# Fitting a nanobody to a HAD domain

A tryptophan, the bulkiest of amino acids, sits on a helix in our target site, among leucines and surface loops. The target is a HAD domain-containing protein from Betaproteobacteria. All structures and binding effects here are computed, not measured.

Target sequence: MAIINARDLVLFTDFDGVLHPADEPALDSAGRLLANERLFAWLPILVGILERYPEVRIVVSSDWRRLLDDENLRQVLGPLGSRFAGIVETWGASRADEILAEVRRRKLTHWLAVDDHPSVLAASRLDTRFIPCPPDAGLSAPAVQAMLRKRLTEILEAVIRSSDNYPKADNSV

Starting nanobody: QVQLVESGGGLVQVGGSLRLSCVVSGSVYILLNIGWYRQAPGKRREMVADIDLFGSANYAGSVKGRFTISRDNAKKTSYLQMNNVKPEDTGVYYCRLIFLGTYWGQGTQVTVSS

Structure prediction before any mutation:
Amino acid sequence: MAIINARDLVLFTDFDGVLHPADEPALDSAGRLLANERLFAWLPILVGILERYPEVRIVVSSDWRRLLDDENLRQVLGPLGSRFAGIVETWGASRADEILAEVRRRKLTHWLAVDDHPSVLAASRLDTRFIPCPPDAGLSAPAVQAMLRKRLTEILEAVIRSSDNYPKADNSV
Amino acid sequence: QVQLVESGGGLVQVGGSLRLSCVVSGSVYILLNIGWYRQAPGKRREMVADIDLFGSANYAGSVKGRFTISRDNAKKTSYLQMNNVKPEDTGVYYCRLIFLGTYWGQGTQVTVSS
């Protein structure tokens, strides 16, 4: 189902601390989601950023993937639902490890991850494909938006250069 | 512009059943929390039922076991199945949506007759 072409970029997308503040989801004593007008408040920012990049596919790395099935995850992504390419299915010691394992499992060449998890912050110091978010600002932070736009542009340009160099062999790259 | 339109209200006999619908339209792509409130004449508007994004429902004690809330995300619709209705269920039933703000419908009248 989730076909990812060689020119596509996978954006591993966290929810809490990325699309809304990390502490905004709250549950009552019976485990039900409390009414919260701020959940997914920053999704329109991601919609705007990705408007110029039809190649971007979304793989959900959020813990919400354990609460919602694929169809419901596609729906909560709103206008980005058509980009949905599955969930992180691999297990690891940390969020960053799980993402790297998923990269290996899918044999991904082009990817980024937006995430507020401390292991992503740590990994970002050695690997610029990890884009850490401040948990209280997420995608609303101008620095995060600027970095995401920069990384998307850099990867797209590299994909174009690779295709131009090997036109007959590029049906797969 | 977000709009909520309730339907399905009317006259129902004590012990009978009625199904209310709330259709959400406009620039809404997530029904974070959708629910039903009611207001009897001279009373404050009170919660009847709501259902969160995860499908988990909450009910007022006075309707638990008799009413069932559900949602259809693809149709942007919530349903309230009212069974074994009582005279105290009489009132105007309002749909409420949480999505980047709080929105209310115009209401639909439910009247329970003996």

Numbering is sequential along each chain, without an antibody scheme. Each round modifies the incumbent, the best design so far. The starting nanobody has no reliably predicted pose.

## Round 1: F99->Y

Q: What does adding a hydroxyl to this CDR3 ring do?

A: Predicted affinity increases, and Y99 is kept. A pose emerges in which it only grazes target L39, F40, L43 and P44, too lightly to explain the gain.

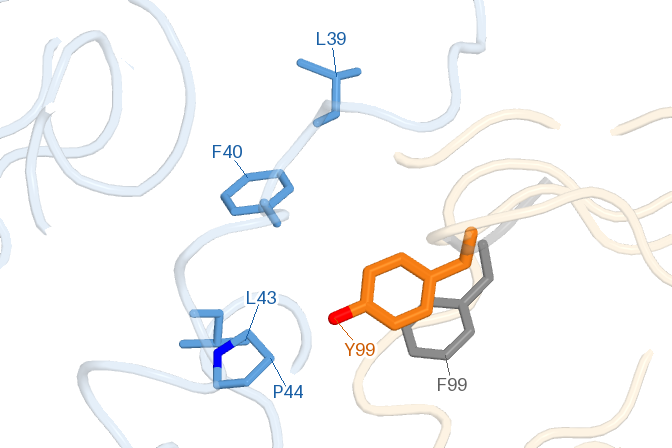
F99->Y, with the old side chain gray, the new one orange, and target L39, F40, L43 and P44 blue. Throughout, dashed lines are the polar contacts of just the one model drawn; a bond that most other predictions lack is treated as absent in the text.

## Round 2: N33->P/S56->N/A57->T/L100->G

Q: How do these replacements across all three CDRs fare?

A: The modelled interaction gets much weaker, with no dependable pose. In the incumbent, N33 meets target A35, S56 and (faintly) A57 meet target R32, and L100 meets target A41. Rigid proline and flexible glycine may disturb the loops.

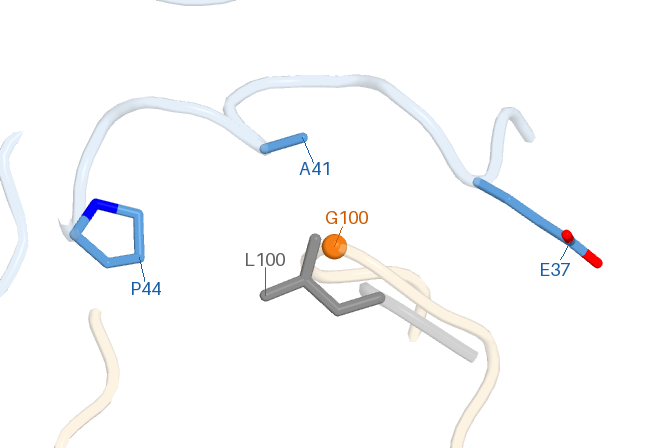
L100->G with target E37, A41 and P44.

## Round 3: D52->F

Q: Suppose a CDR2 acid becomes an aromatic ring?

A: Predicted affinity decreases sharply, and the binder cannot be placed reliably. D52 rests against target L33 and hydrogen-bonds to its backbone. Phenylalanine cannot make that bond and apparently finds no compensation in this design.

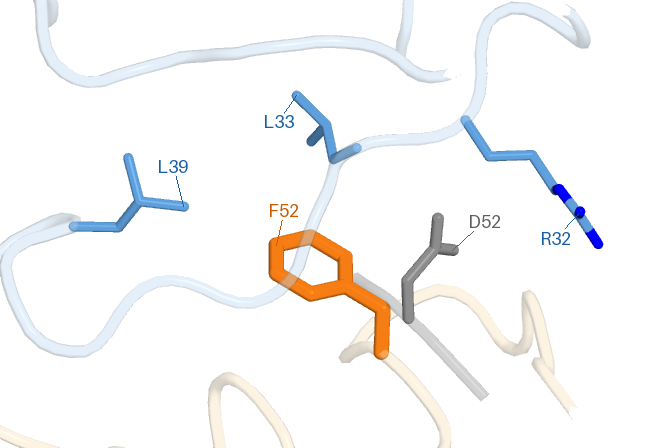
D52->F with target R32, L33 and L39.

## Round 4: I30->Y/L32->V/D52->Y/Y99->L

Q: What if CDR1 and CDR2 gain tyrosines, CDR3 loses one, and L32 shortens?

A: The variant comes out far behind in the prediction, its pose uncertain. The replacements affect I30 and L32, both against target F40, along with D52's hydrogen bond and Y99's light contacts, so no single cause stands out.

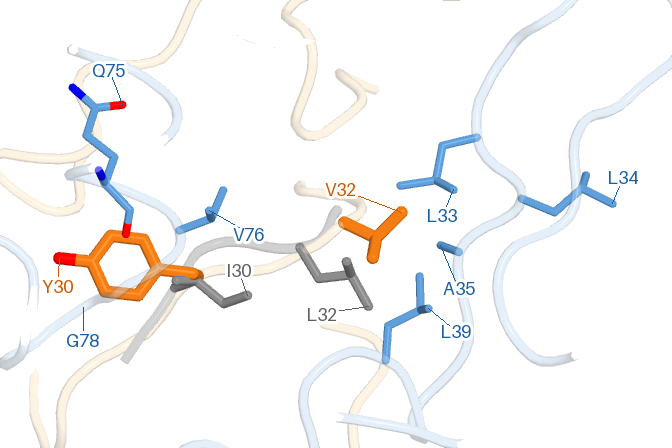
I30->Y/L32->V overlaid on the incumbent's pose, near target L33, L39, Q75 and V76.

## Round 5: L32->V/D52->E/F54->E/I98->L

Q: How about two glutamates in CDR2, with conservative replacements in CDR1 and CDR3?

A: This is expected to be a much weaker binder, without a credible pose. The incumbent's F54 lies against target L33, W64 and L68, where burying a charge is probably costly. L32 (on target L39 and F40) and I98 (on target A35 to E37) may also matter.

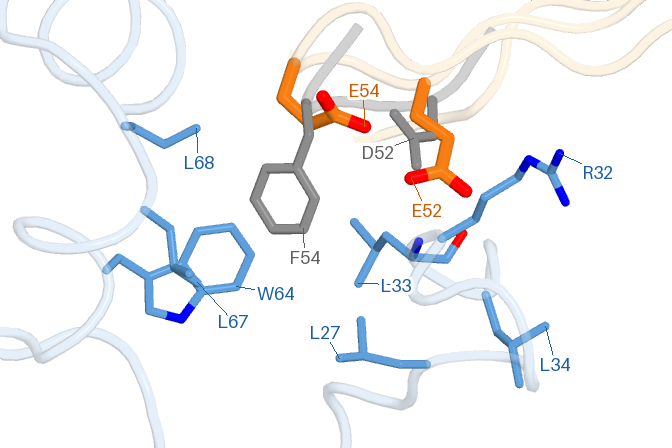
F54->E/D52->E overlaid on the incumbent's pose, near target R32, L33, W64 and L68.

## Round 6: Y29->K/L53->I/L100->I/T102->R

Q: What happens when CDR1 and CDR3 gain positive charges and two leucines become isoleucines?

A: Predicted affinity decreases greatly, and no clear pose remains. Previously, Y29 covers target P44, V47 and P79, L53 meets target V76, and T102 hydrogen-bonds with target E37. Lysine may suit Y29's nonpolar patch poorly, though it is not tested alone.

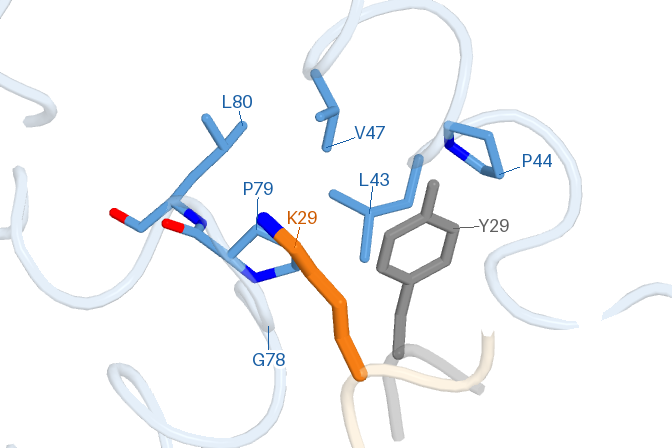
Y29->K overlaid on the incumbent's pose, near target P44, V47 and P79.

## Round 7: N33->I/L53->I/I98->V/L100->A

Q: And isoleucines in CDR1 and CDR2, with two smaller side chains in CDR3?

A: The modelled interaction gets stronger, and all four replacements carry forward. The pose shifts: binder position 33 moves from target A35 to L33, and position 53 from target V76 to L68 and N72. V98 retains only target E37. A100 meets target F40 and forms a backbone-to-backbone hydrogen bond with target L39.

Elsewhere, binder R96 gains a salt bridge to target E37, while binder N73 loses its hydrogen bond to target Q75. Smaller side chains may let CDR3 approach more closely, but the credit belongs to the set.

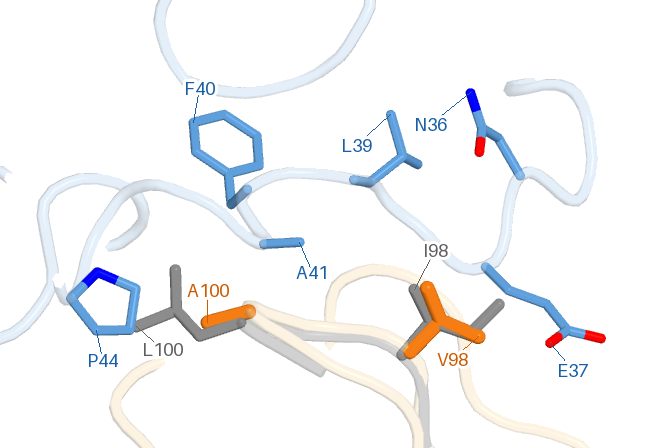
L100->A/I98->V with the old binder overlaid on the new pose, near target E37, L39 and F40.

## Round 8: Y29->F/I33->P/F54->Y/G101->F

Q: What follows if CDR1 loses a hydroxyl and gains proline, CDR2 gains a hydroxyl, and CDR3 gains a ring?

A: The design falls far behind in the prediction and lacks a trustworthy pose. The incumbent's Y29 meets target G78 and P79, I33 and F54 share target L33, and G101 skims target E37, L39 and A41. Proline, or bulk in place of glycine, could distort the loops.

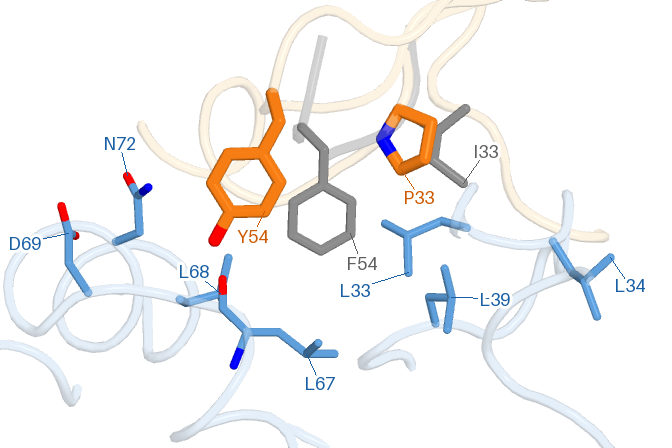
F54->Y/I33->P overlaid on the incumbent's pose, near target L33, L67 and L68.

## Round 9: L32->Y/I53->L/V98->N/T102->N

Q: Where do a CDR1 tyrosine, a restored CDR2 leucine and two CDR3 asparagines lead?

A: To a much weaker modelled interaction, with no settled pose. Beforehand, L32 nestles among target L33, L39 and F40, I53 meets target L68 and N72, and V98 and T102 engage target E37. Tyrosine may crowd the first patch, and the asparagines may unsettle the last.

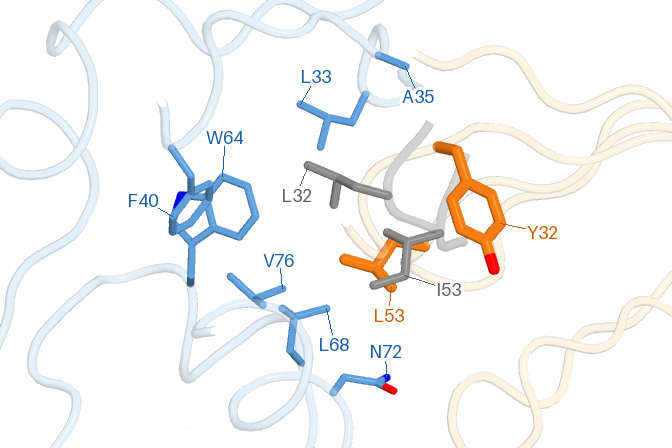
L32->Y/I53->L with target L33, F40, L68 and N72.

## Round 10: L32->V/D52->V/T102->N

Q: What about valines in CDR1 and CDR2, plus asparagine in CDR3?

A: Predicted affinity decreases steeply, leaving the pose unresolved. Shortening L32 may loosen its hydrophobic packing, while the other replacements alter residues that hydrogen-bond to the target backbone, D52 at L33 and T102 at E37.

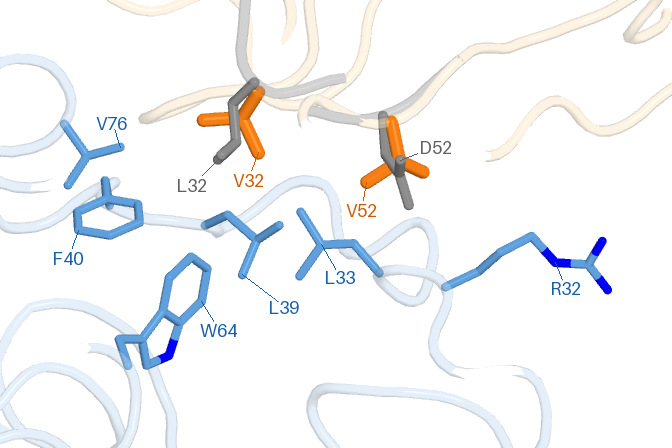
L32->V/D52->V overlaid on the incumbent's pose, near target L33, L39 and F40.

## Round 11: D52->F/S56->N/T102->V

Q: How does phenylalanine at 52 fare now, alongside a CDR2 asparagine and a CDR3 valine?

A: It comes out ahead in the prediction, and all three replacements are kept. F52 gives up the hydrogen bond but packs against target P25, L33, L39 and W64, and binder F54 trades target L33 for W64. N56 loses steady contact with target R32; V102 leans on target E37 without threonine's hydrogen bond.

Compare round 3: the shifted pose or the companion replacements probably let the ring fit, so a replacement's value depends on its background.

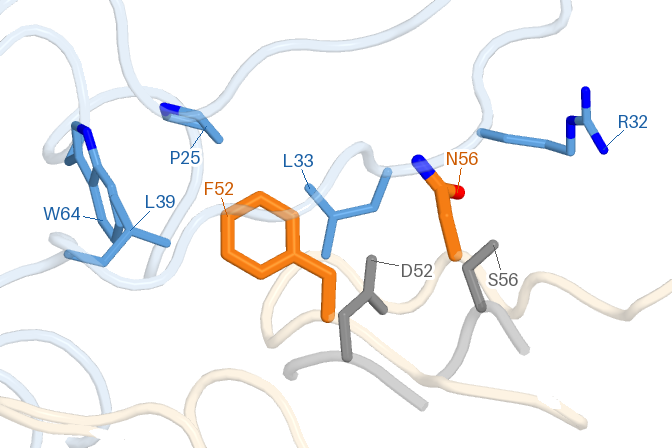
D52->F/S56->N with target P25, R32, L33, L39 and W64.

## Round 12: I30->F/I53->L/Y99->F/V102->T

Q: Suppose CDR1 gains a ring while three positions revert to their starting residues?

A: A far weaker binder is expected, with no convincing pose. The incumbent's I30 meets target Q75 and V76, and Y99 now hydrogen-bonds to the backbone of target V76 and G78. Losing its hydroxyl plausibly contributes, consistent with round 1.

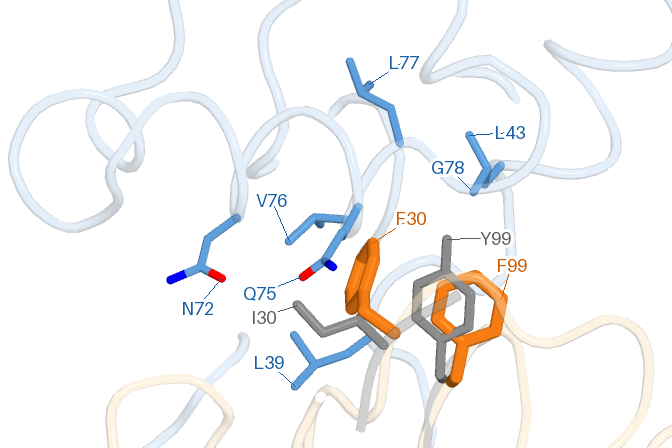
I30->F/Y99->F overlaid on the incumbent's pose, near target Q75, V76 and G78.

## Round 13: I30->L/F54->H/R96->H

Q: What do histidines in CDR2 and CDR3 do, together with leucine in CDR1?

A: The modelled interaction gets much weaker. L30 keeps target Q75 and V76, but H54 leaves target W64, L67 and L68 for L33. H96, shorter than arginine and mostly neutral, merely brushes target E37. Both the lost packing and the lost salt bridge probably count.

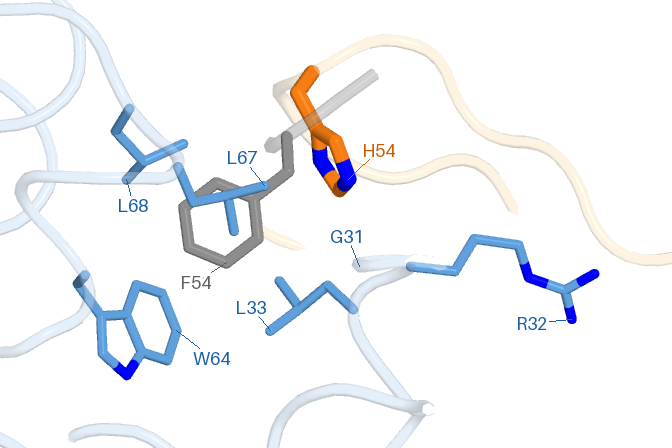
F54->H with target L33, W64, L67 and L68.

## Round 14: I33->M

Q: What changes with a longer, unbranched side chain here in CDR1?

A: Predicted affinity decreases. M33 reaches target A35 instead of L33 and L39, and binder F52 loses target P25. Compact isoleucine seems to fit the two leucines better.

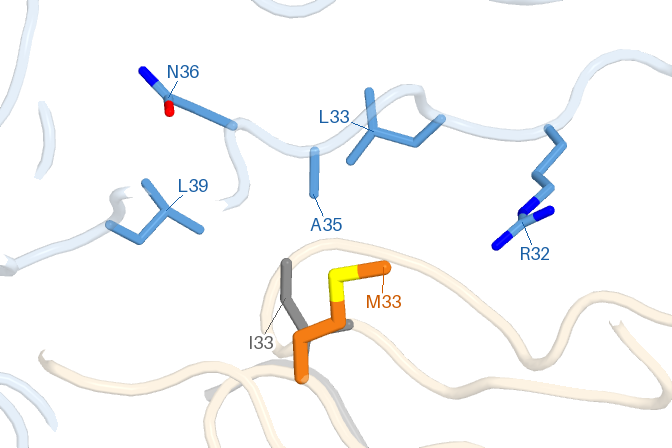
I33->M with target L33, A35 and L39.

## Round 15: A100->I

Q: And a larger hydrophobic side chain here in CDR3?

A: The variant comes out behind in the prediction. I100 keeps the backbone hydrogen bond with target L39 and the packing on F40 and P44, and adds target L43. These contacts do not explain the loss, though crowding is possible.

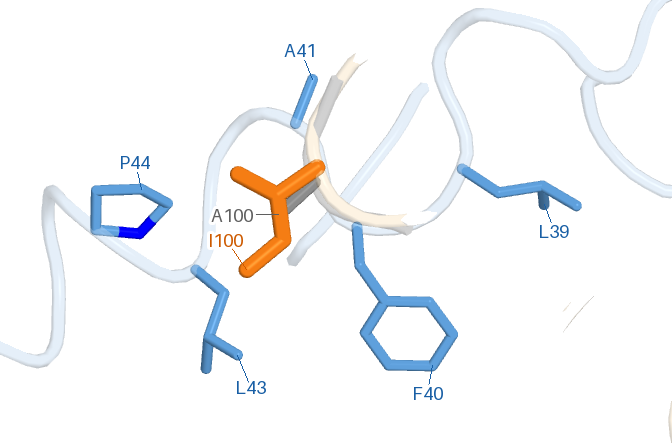
A100->I with target L39, F40, L43 and P44.

## The resulting design

The best design comes from round 11 and carries N33->I/D52->F/L53->I/S56->N/I98->V/F99->Y/L100->A/T102->V. It is expected to be a much stronger binder than the start, although confidence in its interface is only moderate.

Final sequence: QVQLVESGGGLVQVGGSLRLSCVVSGSVYILLIIGWYRQAPGKRREMVADIFIFGNANYAGSVKGRFTISRDNAKKTSYLQMNNVKPEDTGVYYCRLVYAGVYWGQGTQVTVSS

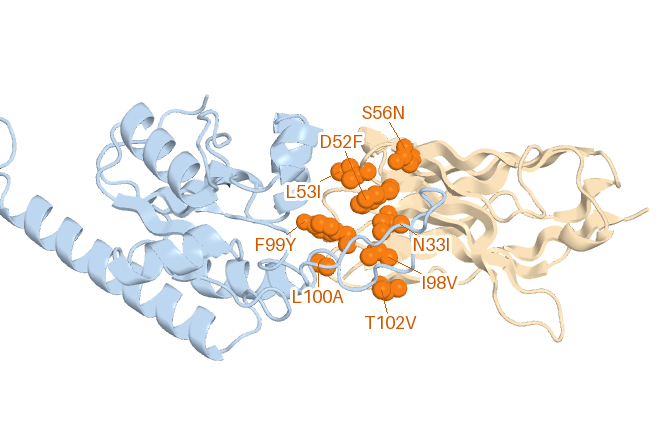
The final complex, with the target pale blue, the binder pale orange, and side chains that differ from the start as orange spheres.

## What this target wants

The predictions favor a hydrophobic face with a few polar anchors. In CDR2, phenylalanines at 52 and 54 cover target W64 and nearby leucines, with I53 against target L68 and N72. In CDR1, branched L32 and I33 share target L39, while Y29 and I30 lie along target Q75 to P79.

In CDR3, they favor arginine at 96 to pair with target E37, which binder V98 and V102 also contact. Tyrosine at 99 hydrogen-bonds to the target backbone, and a small alanine suits position 100, whose own backbone bonds to target L39.

Single replacements support Y99 over phenylalanine, I33 over methionine and A100 over isoleucine. The other preferences are inferred from contacts and grouped replacements, and F52 depends on context. With that caution, the predictions argue against charged or polar residues at 54, proline at 33, resizing L32, and giving up the R96 salt bridge.